# Fitting an antibody Fv to a DNA-binding protein

Target, a DNA-binding protein or one domain of it: MDDIFKKLSDWIREQIESVTNDIVRLKTEELNATLWTREEVCNKMNLSPTTFDNYYRYDPTFPKELPAKRWKKAEVLAWLNGNY

Starting Fv: VH: EVQLQESGPSLVKPSQTLSLTCSVTGDSVTSNSWSWIRKFPGNKLEYMGYITKSGSTTYHPSLKSRISITRDTSKNQYYLQLNSVTTEDTATYYCARLNGLYWGQGTSVTVSS VL: DIVLTQSPATLSVTPGDSVSLSCRASQSVDGAFHWYQQKSHESPRLLIKYATILMSGIPSRFSGSGSGTDFTLSINSVETEDFGMYFCQQLWDQPLTFGGGTKLEIK

The predicted pose of the binder on its target:
């Protein structure tokens, strides 16, 4: 019956939505927890380490350098998008 | 070439609000971060705060309760408001780009009855 | 707040002398450190960014050295236009702070 197929279709769509929401949440948590090394920041910005140190690293608006020379990936990406 | 120029009153009475304007030419006020810095009698410099490219602000903690930095993109200007001034706010006020490369000429402000 | 202590407060020299100005931070600022010059009736002028990088248009007789807590501005063979105030600044931590200044004056 068409009613049985509609119920199955709705259930499948709800399962896909739930998995999709879980994936988005996990990816967001991974992004917020990721720390980049100086090399990783430089690679993302397509800069030499010397250029990064001379122009960006100590800019007061640039993401705060954390112990062991680490930067929050989410903050670097926000800064690159002009959200600082 | 980037140029900054301060404008505003040279005399303000105690308890009033000091309002200054920085006019920016050669750059957009939304493309960089912009600062207010003051020099007291006796050559002591204080970094008062700045407004970032996104419009967020950072203020010196001692001023946070009475300072406001804003901007107007249509006029290409940014502003300082300092509320409830006292004679201790007598200083030369500078606008500057955050990177320290471009400064206005400075405007002398005296707070006196 | 990070306190920057400049010494000496005043330095009297004859043109042609070589001098060093000192700035000490109360805690490490790594390389987040600037030197400014301010002559009478002028705005501050950035001389050295990030401790060691000479700015465009600044004479090569100026140089900066140091990292962490101890910083030095050197002027090789002082010229008459070099007299004035010199300020250090840290950019490591909020609030951004300046040193108390060194006055370079003619002997």
């Amino acid at each position: 019956m068409d009613d049985i197929f509609k119920k199955l279709s709705d259930w499948i769509r709800e399962q896909i939505e739930s998995v999709t929401n879980d994936i988005v949440r996990l990816k967001t948590e991974e992004l917020n927890a990721t720390l980049w090394t100086r090399e990783e920041v430089c690679n993302k910005m397509n800069l030499s380490p010397t250029t990064f140190d001379n122009y960006y690293r100590y800019d007061p608006t640039f993401p705060k350098e954390l112990p062991a020379k680490r930067w929050k990936k989410a903050e670097v990406l926000a800064w690159l998008n002009g959200n600082y | 070439e980037v140029q900054l120029q301060e404008s505003g009153p040279s005399l303000v009475k105690p308890s009033q609000t000091l309002s200054l304007t920085c006019s920016v030419t050669g750059d957009s006020v939304t493309s960089n971060s912009w600062s207010w810095i003051r020099k007291f009698p006796g050559n002591k410099l204080e970094y008062m705060g700045y407004i970032t490219k996104s419009g967020s602000t950072t203020y010196h903690p001692s001023l946070k309760s009475r300072i406001s930095i804003t901007r107007d993109t249509s006029k290409n200007q940014y502003y300082l408001q300092l509320n409830s001034v006292t004679t201790e706010d007598t200083a030369t006020y500078y606008c500057a780009r955050l990177n320290g490369l471009y400064w206005g000429q400075g405007t002398s402000v005296t707070v006196s009855s | 707040d990070i306190v920057l202590t400049q010494s000496p407060a005043t330095l009297s020299v004859t043109p042609g002398d070589s001098v060093s100005l000192s700035c000490r931070a109360s805690q490490s600022v790594d390389g987040a450190f600037h030197w400014y010059q301010q002559k009478s009736h002028e705005s501050p002028r950035l001389l050295i960014k990030y401790a060691t990088i000479l700015m465009s248009g600044i004479p090569s007789r100026f140089s900066g050295s140091g990292s962490g807590t101890d910083f030095t501005l050197s002027i090789n063979s002082v010229e008459t236009e070099d007299f004035g105030m010199y300020f250090c600044q840290q950019l490591w931590d909020q609030p951004l702070t300046f040193g108390g200044g060194t006055k370079l004056e003619i002997k």

The site includes target N54 in a helix, a loop carrying Y58, D59, P60, T61, K64 and E65, and the C-terminal region from W79 to Y84. Initially, VL covers N54 and Y58, VH meets Y84, and both pack against P60.

Binder residues are labelled VH or VL, and all others belong to the target. Numbering runs sequentially along each chain, not by an antibody scheme. Every structure and outcome here is computed, and none is measured.

## The Y58 and Y84 patches

Q: Round 1 combines VH Y50D and VL D30V. The tyrosine grazes P60 and T61. The aspartate salt-bridges to R57, packs and hydrogen-bonds with Y58, and lies near the like-charged E65. What is the effect?

A: The pair is predicted to destabilize the complex severely, and no reliable pose emerges. Losing the aspartate's polar bonds or burying a charge near P60 could be responsible.

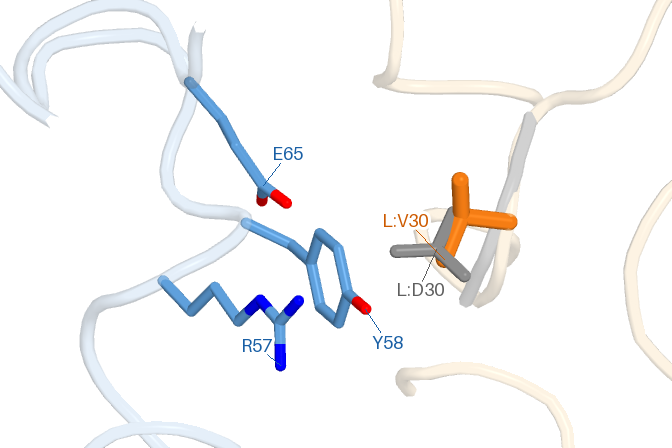
VL D30V is overlaid on the earlier pose with target R57, Y58 and E65 (old side chain gray, new orange, target blue). Here and below, any dashes link polar atoms that lie close in one sampled model; a bond that most other predictions lack is treated as absent in the text.

Q: VH T52 packs against Y84 and hydrogen-bonds to its backbone, while VL I53 rests on target N54. How do VH T52W and VL I53H fare in round 2?

A: They rank far lower than the current lead, still the starting design. The binding geometry is uncertain, but tryptophan may be too bulky for the threonine's place.

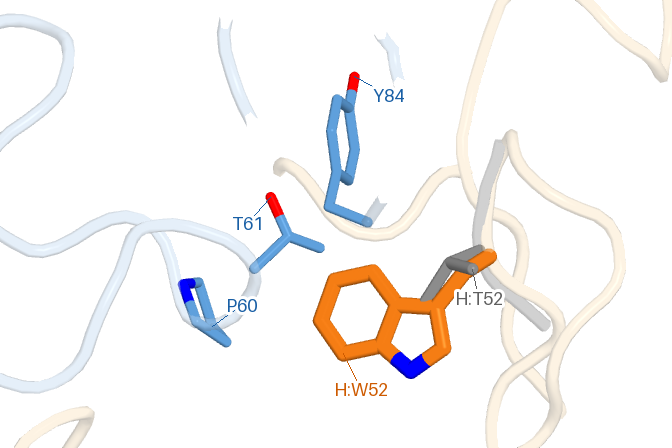
VH T52W is overlaid on the earlier pose with target P60, T61 and Y84.

Q: Round 3 makes one change in CDR-L1, VL G31P, where glycine only brushes Y58. What does proline do?

A: Its predicted effect is strongly negative, with no dependable pose. Proline restricts the backbone and removes an amide hydrogen, so it may distort the loop facing Y58.

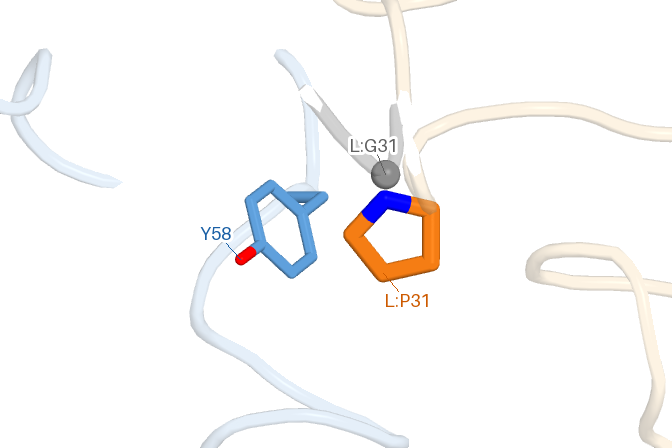
VL G31P is shown with target Y58.

Q: Round 4 pairs VH T52F with VL G31D, replacing the threonine bonded to Y84 and the glycine skimming Y58. How does it rank?

A: Far lower, and its contacts cannot be assigned confidently. An aromatic ring may again fit poorly at VH 52, though the added negative charge could also be at fault.

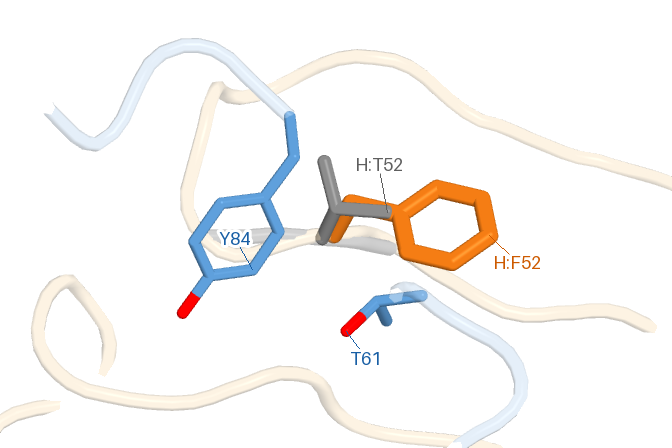
VH T52F is overlaid on the earlier pose with target T61 and Y84.

## Around P60 and the C-terminus

Q: VH S56 lightly touches Y84, and VH L98 in CDR-H3 packs against P60. What follows from VH S56D and VH L98I in round 5?

A: The pair is predicted to be harmful. Without a trustworthy pose, contacts cannot say whether the new charge or the altered branching is the cause.

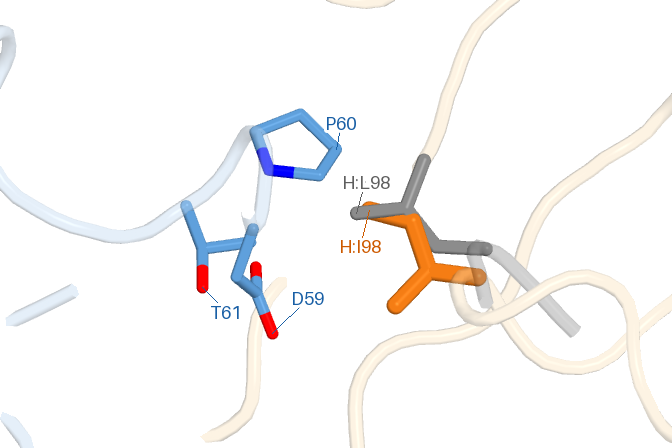
VH L98I is shown with target D59, P60 and T61.

Q: Round 6 brings VH S33V and VL L91F. The serine grazes T61 and Y84, and the leucine sits against P60. What is the effect of enlarging both?

A: It is predicted to destabilize the complex greatly, leaving the pose unsettled. The space around P60 and T61 may be too tight for the extra bulk.

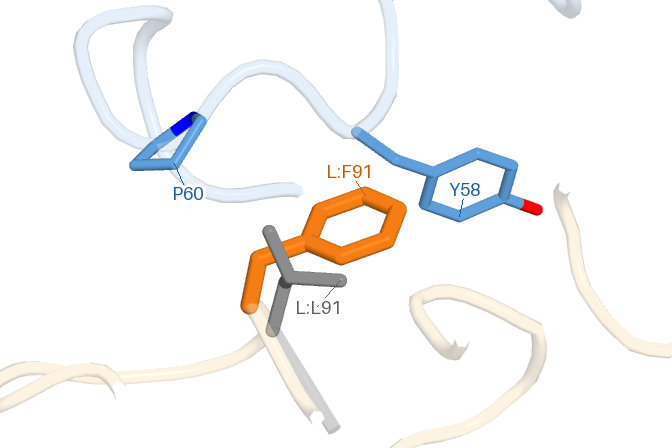
VL L91F is shown with target Y58 and P60.

Q: Round 7 makes VH T52K and VH S54N in CDR-H2, where both old residues hydrogen-bond to the Y84 backbone. What happens?

A: The pair is predicted to stabilize the complex and gives the new current lead. Both backbone bonds persist, and VH K52 packs against T61. A flexible lysine may fit where rigid rings cannot, although neither change can be credited alone.

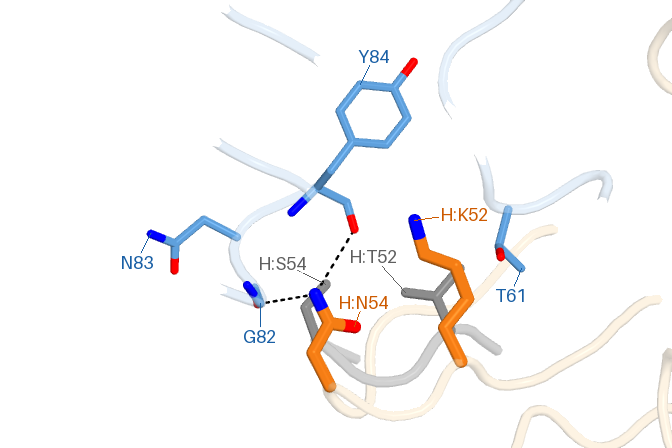
VH T52K and VH S54N are shown with target T61, G82, N83 and Y84.

Q: VH K53 began against Y84 but has no consistent contact in the current lead. What does VH K53R do in round 8?

A: It is predicted to be harmless, ranking about the same, and is not kept. Arginine packs against W79 and hydrogen-bonds to its backbone, so extra contacts need not mean a better design.

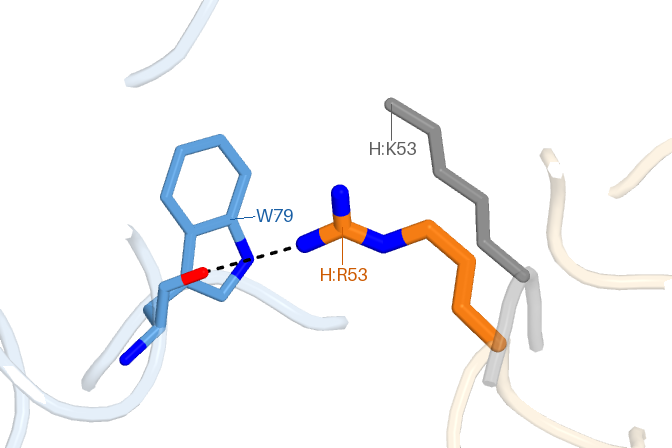
VH K53R is shown with target W79.

## CDR-L1 and the edges of the site

Q: Round 9 combines VL G31H and VL A32V. The glycine brushes Y58, and the alanine packs against it. How does the variant compare?

A: It ranks far lower and cannot be placed confidently on the target. Two larger neighbours may crowd Y58.

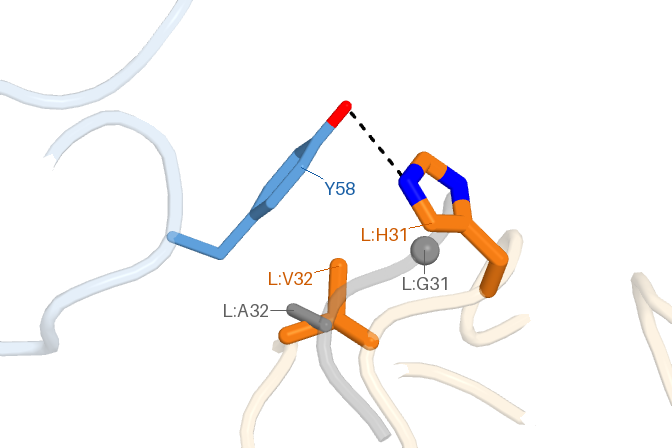
VL G31H and VL A32V are shown with target Y58.

Q: Round 10 tries VL A32G alone, removing the methyl group that rests on Y58. What is the result?

A: The predicted effect is negative. Glycine hardly reaches Y58, suggesting that the methyl supplies useful packing or steadies the loop.

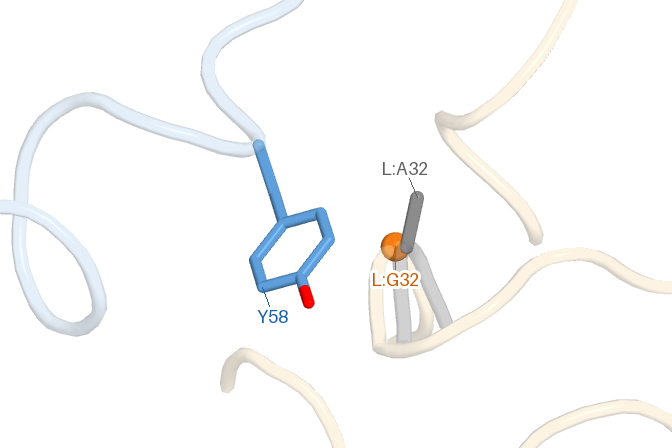
VL A32G is shown with target Y58.

Q: VL D30 still packs and hydrogen-bonds with Y58 near E65, and VL L96 lies against P60. How do VL D30N and VL L96A fare in round 11?

A: They are predicted to be very harmful. Asparagine removes the like-charge pairing and keeps the Y58 packing but loses the hydrogen bond, while alanine loses P60. These losses probably outweigh a new contact between VL W92 and target K64.

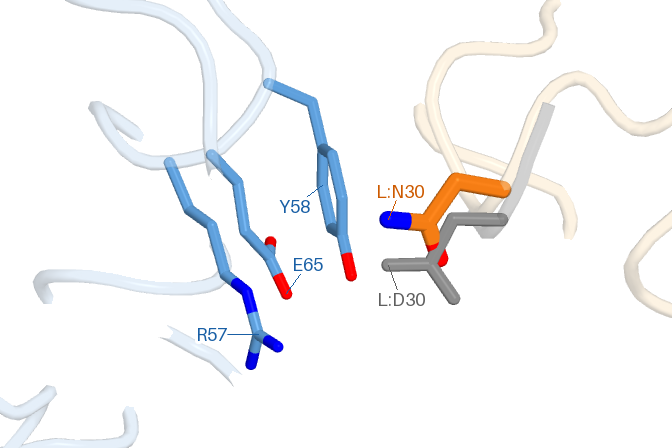
VL D30N is shown with target R57, Y58 and E65.

Q: Round 12 makes VH S33L, where serine skims T61, and VL I53Q, where isoleucine packs against target N54. What is the effect?

A: The predicted effect is strongly negative, and no clear pose is found. Crowding near T61 or poorer packing at target N54 could each explain it.

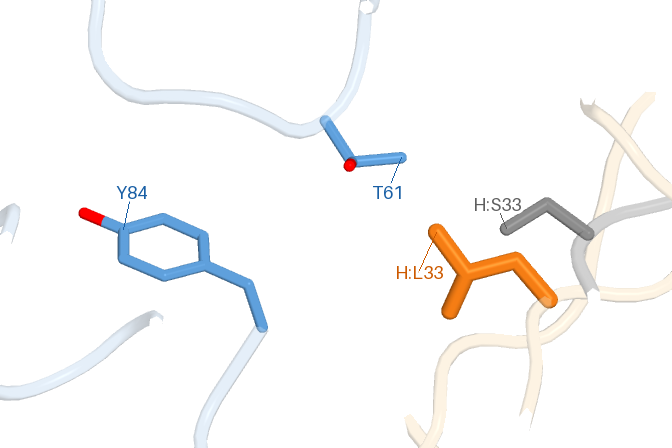
VH S33L is shown with target T61 and Y84.

Q: VH N54 hydrogen-bonds to the Y84 backbone, and VL G31 grazes Y58. Where do VH N54L and VL G31E rank in round 13?

A: Far lower than the current lead. Leucine packs against G82 and N83 but gives up the hydrogen bond, and glutamate packs against Y58. The lost bond may be costly, as may a second acid beside VL D30.

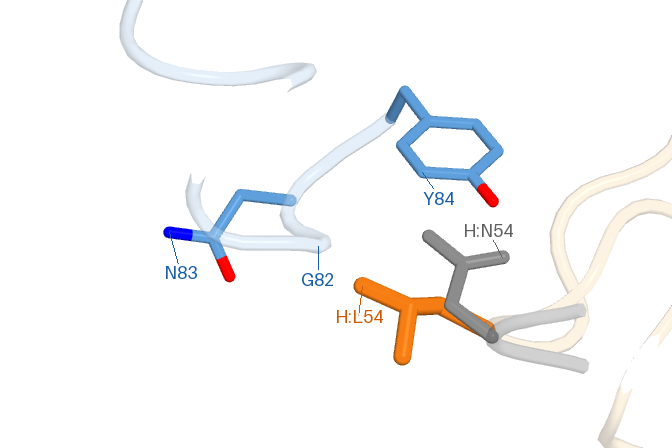
VH N54L is shown with target G82, N83 and Y84.

## The P60 loop and W79

Q: In the current lead, VH L98 only brushes D59, P60 and T61. What does VH L98V do in round 14?

A: It is predicted to be helpful and is carried forward. Valine packs against P60, and VH Y50 now packs against T61. The shorter side chain may let the surfaces settle closer together.

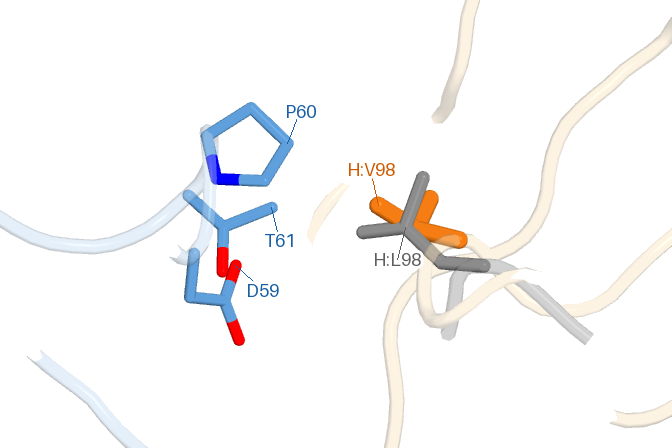
VH L98V is shown with target D59, P60 and T61.

Q: Round 15 makes VL L91K, replacing a CDR-L3 leucine that rests on P60. How does lysine do here?

A: It is predicted to destabilize the complex sharply. No pose is reliable, but burying a charge against the nonpolar proline ring is a likely cost.

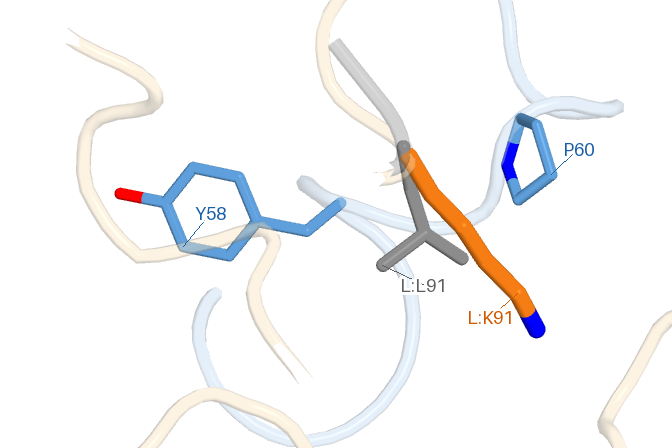
VL L91K is shown with target Y58 and P60.

Q: Round 16 combines VH K53R, at a lysine without a steady contact, and VL G31K, at the glycine grazing Y58. What results?

A: The variant ranks higher and becomes the current lead. Arginine again packs and hydrogen-bonds with W79, and VL K31 packs against Y58. VH N54 also gains packing with N83, and VH V98 with T61. The earlier neutral result for VH K53R points toward the new lysine, which may offset the nearby acids VL D30 and target E65. However, the lead has changed since round 8, so the credit is uncertain.

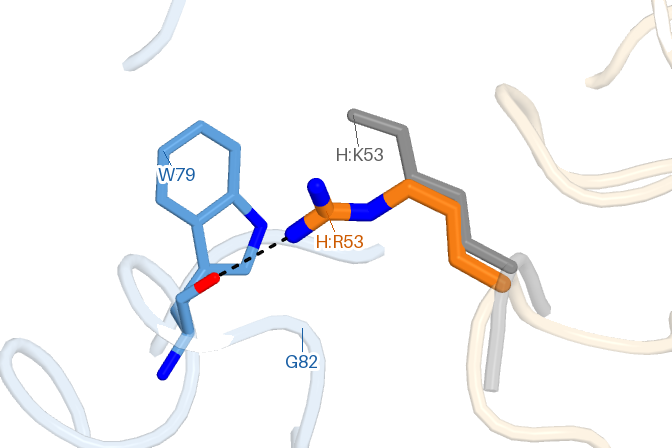
VH K53R is shown with target W79 and G82.

## The whole interface

The best design overall: VH: EVQLQESGPSLVKPSQTLSLTCSVTGDSVTSNSWSWIRKFPGNKLEYMGYIKRNGSTTYHPSLKSRISITRDTSKNQYYLQLNSVTTEDTATYYCARVNGLYWGQGTSVTVSS VL: DIVLTQSPATLSVTPGDSVSLSCRASQSVDKAFHWYQQKSHESPRLLIKYATILMSGIPSRFSGSGSGTDFTLSINSVETEDFGMYFCQQLWDQPLTFGGGTKLEIK

It carries VH T52K, VH K53R, VH S54N, VH L98V and VL G31K. It ranks far higher than the start, and its interface is predicted with moderate confidence.

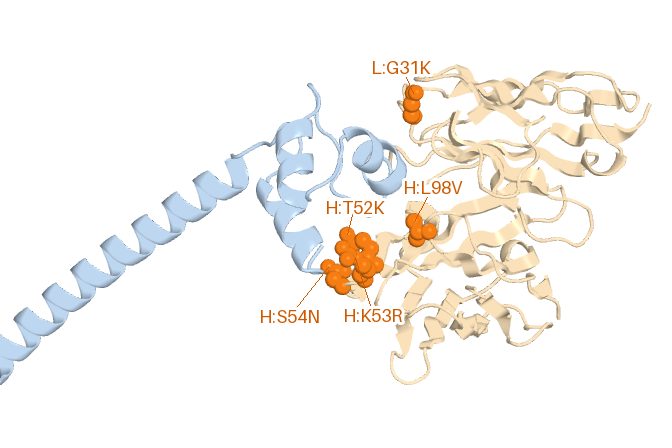
The final complex is shown with the target pale blue, the binder pale orange and side chains that differ from the start as orange spheres.

Around Y58, the predictions favor a hydrogen-bonding aspartate at VL 30, lysine at VL 31, a small alanine at VL 32, and aromatic packing from VL Y50 and VL W92. On the flanks, VL K49 and VL I53 hold target N54, and VL D93 forms a salt bridge with K64.

At P60, they favor modest aliphatic side chains: VL L91, VL L96 and VH V98. At the C-terminal region, they favor flexible or polar ones, with VH K52 spanning T61 and Y84, and VH R53 and VH N54 hydrogen-bonding to the target backbone.

The clearest things to avoid are proline at VL 31, glycine at VL 32 and lysine at VL 91. Less certainly, because the evidence comes from paired changes, the predictions also disfavor aromatics at VH 52, acids at VL 31, extra bulk at VH 33, and giving up the hydrogen bonds to Y58 and Y84.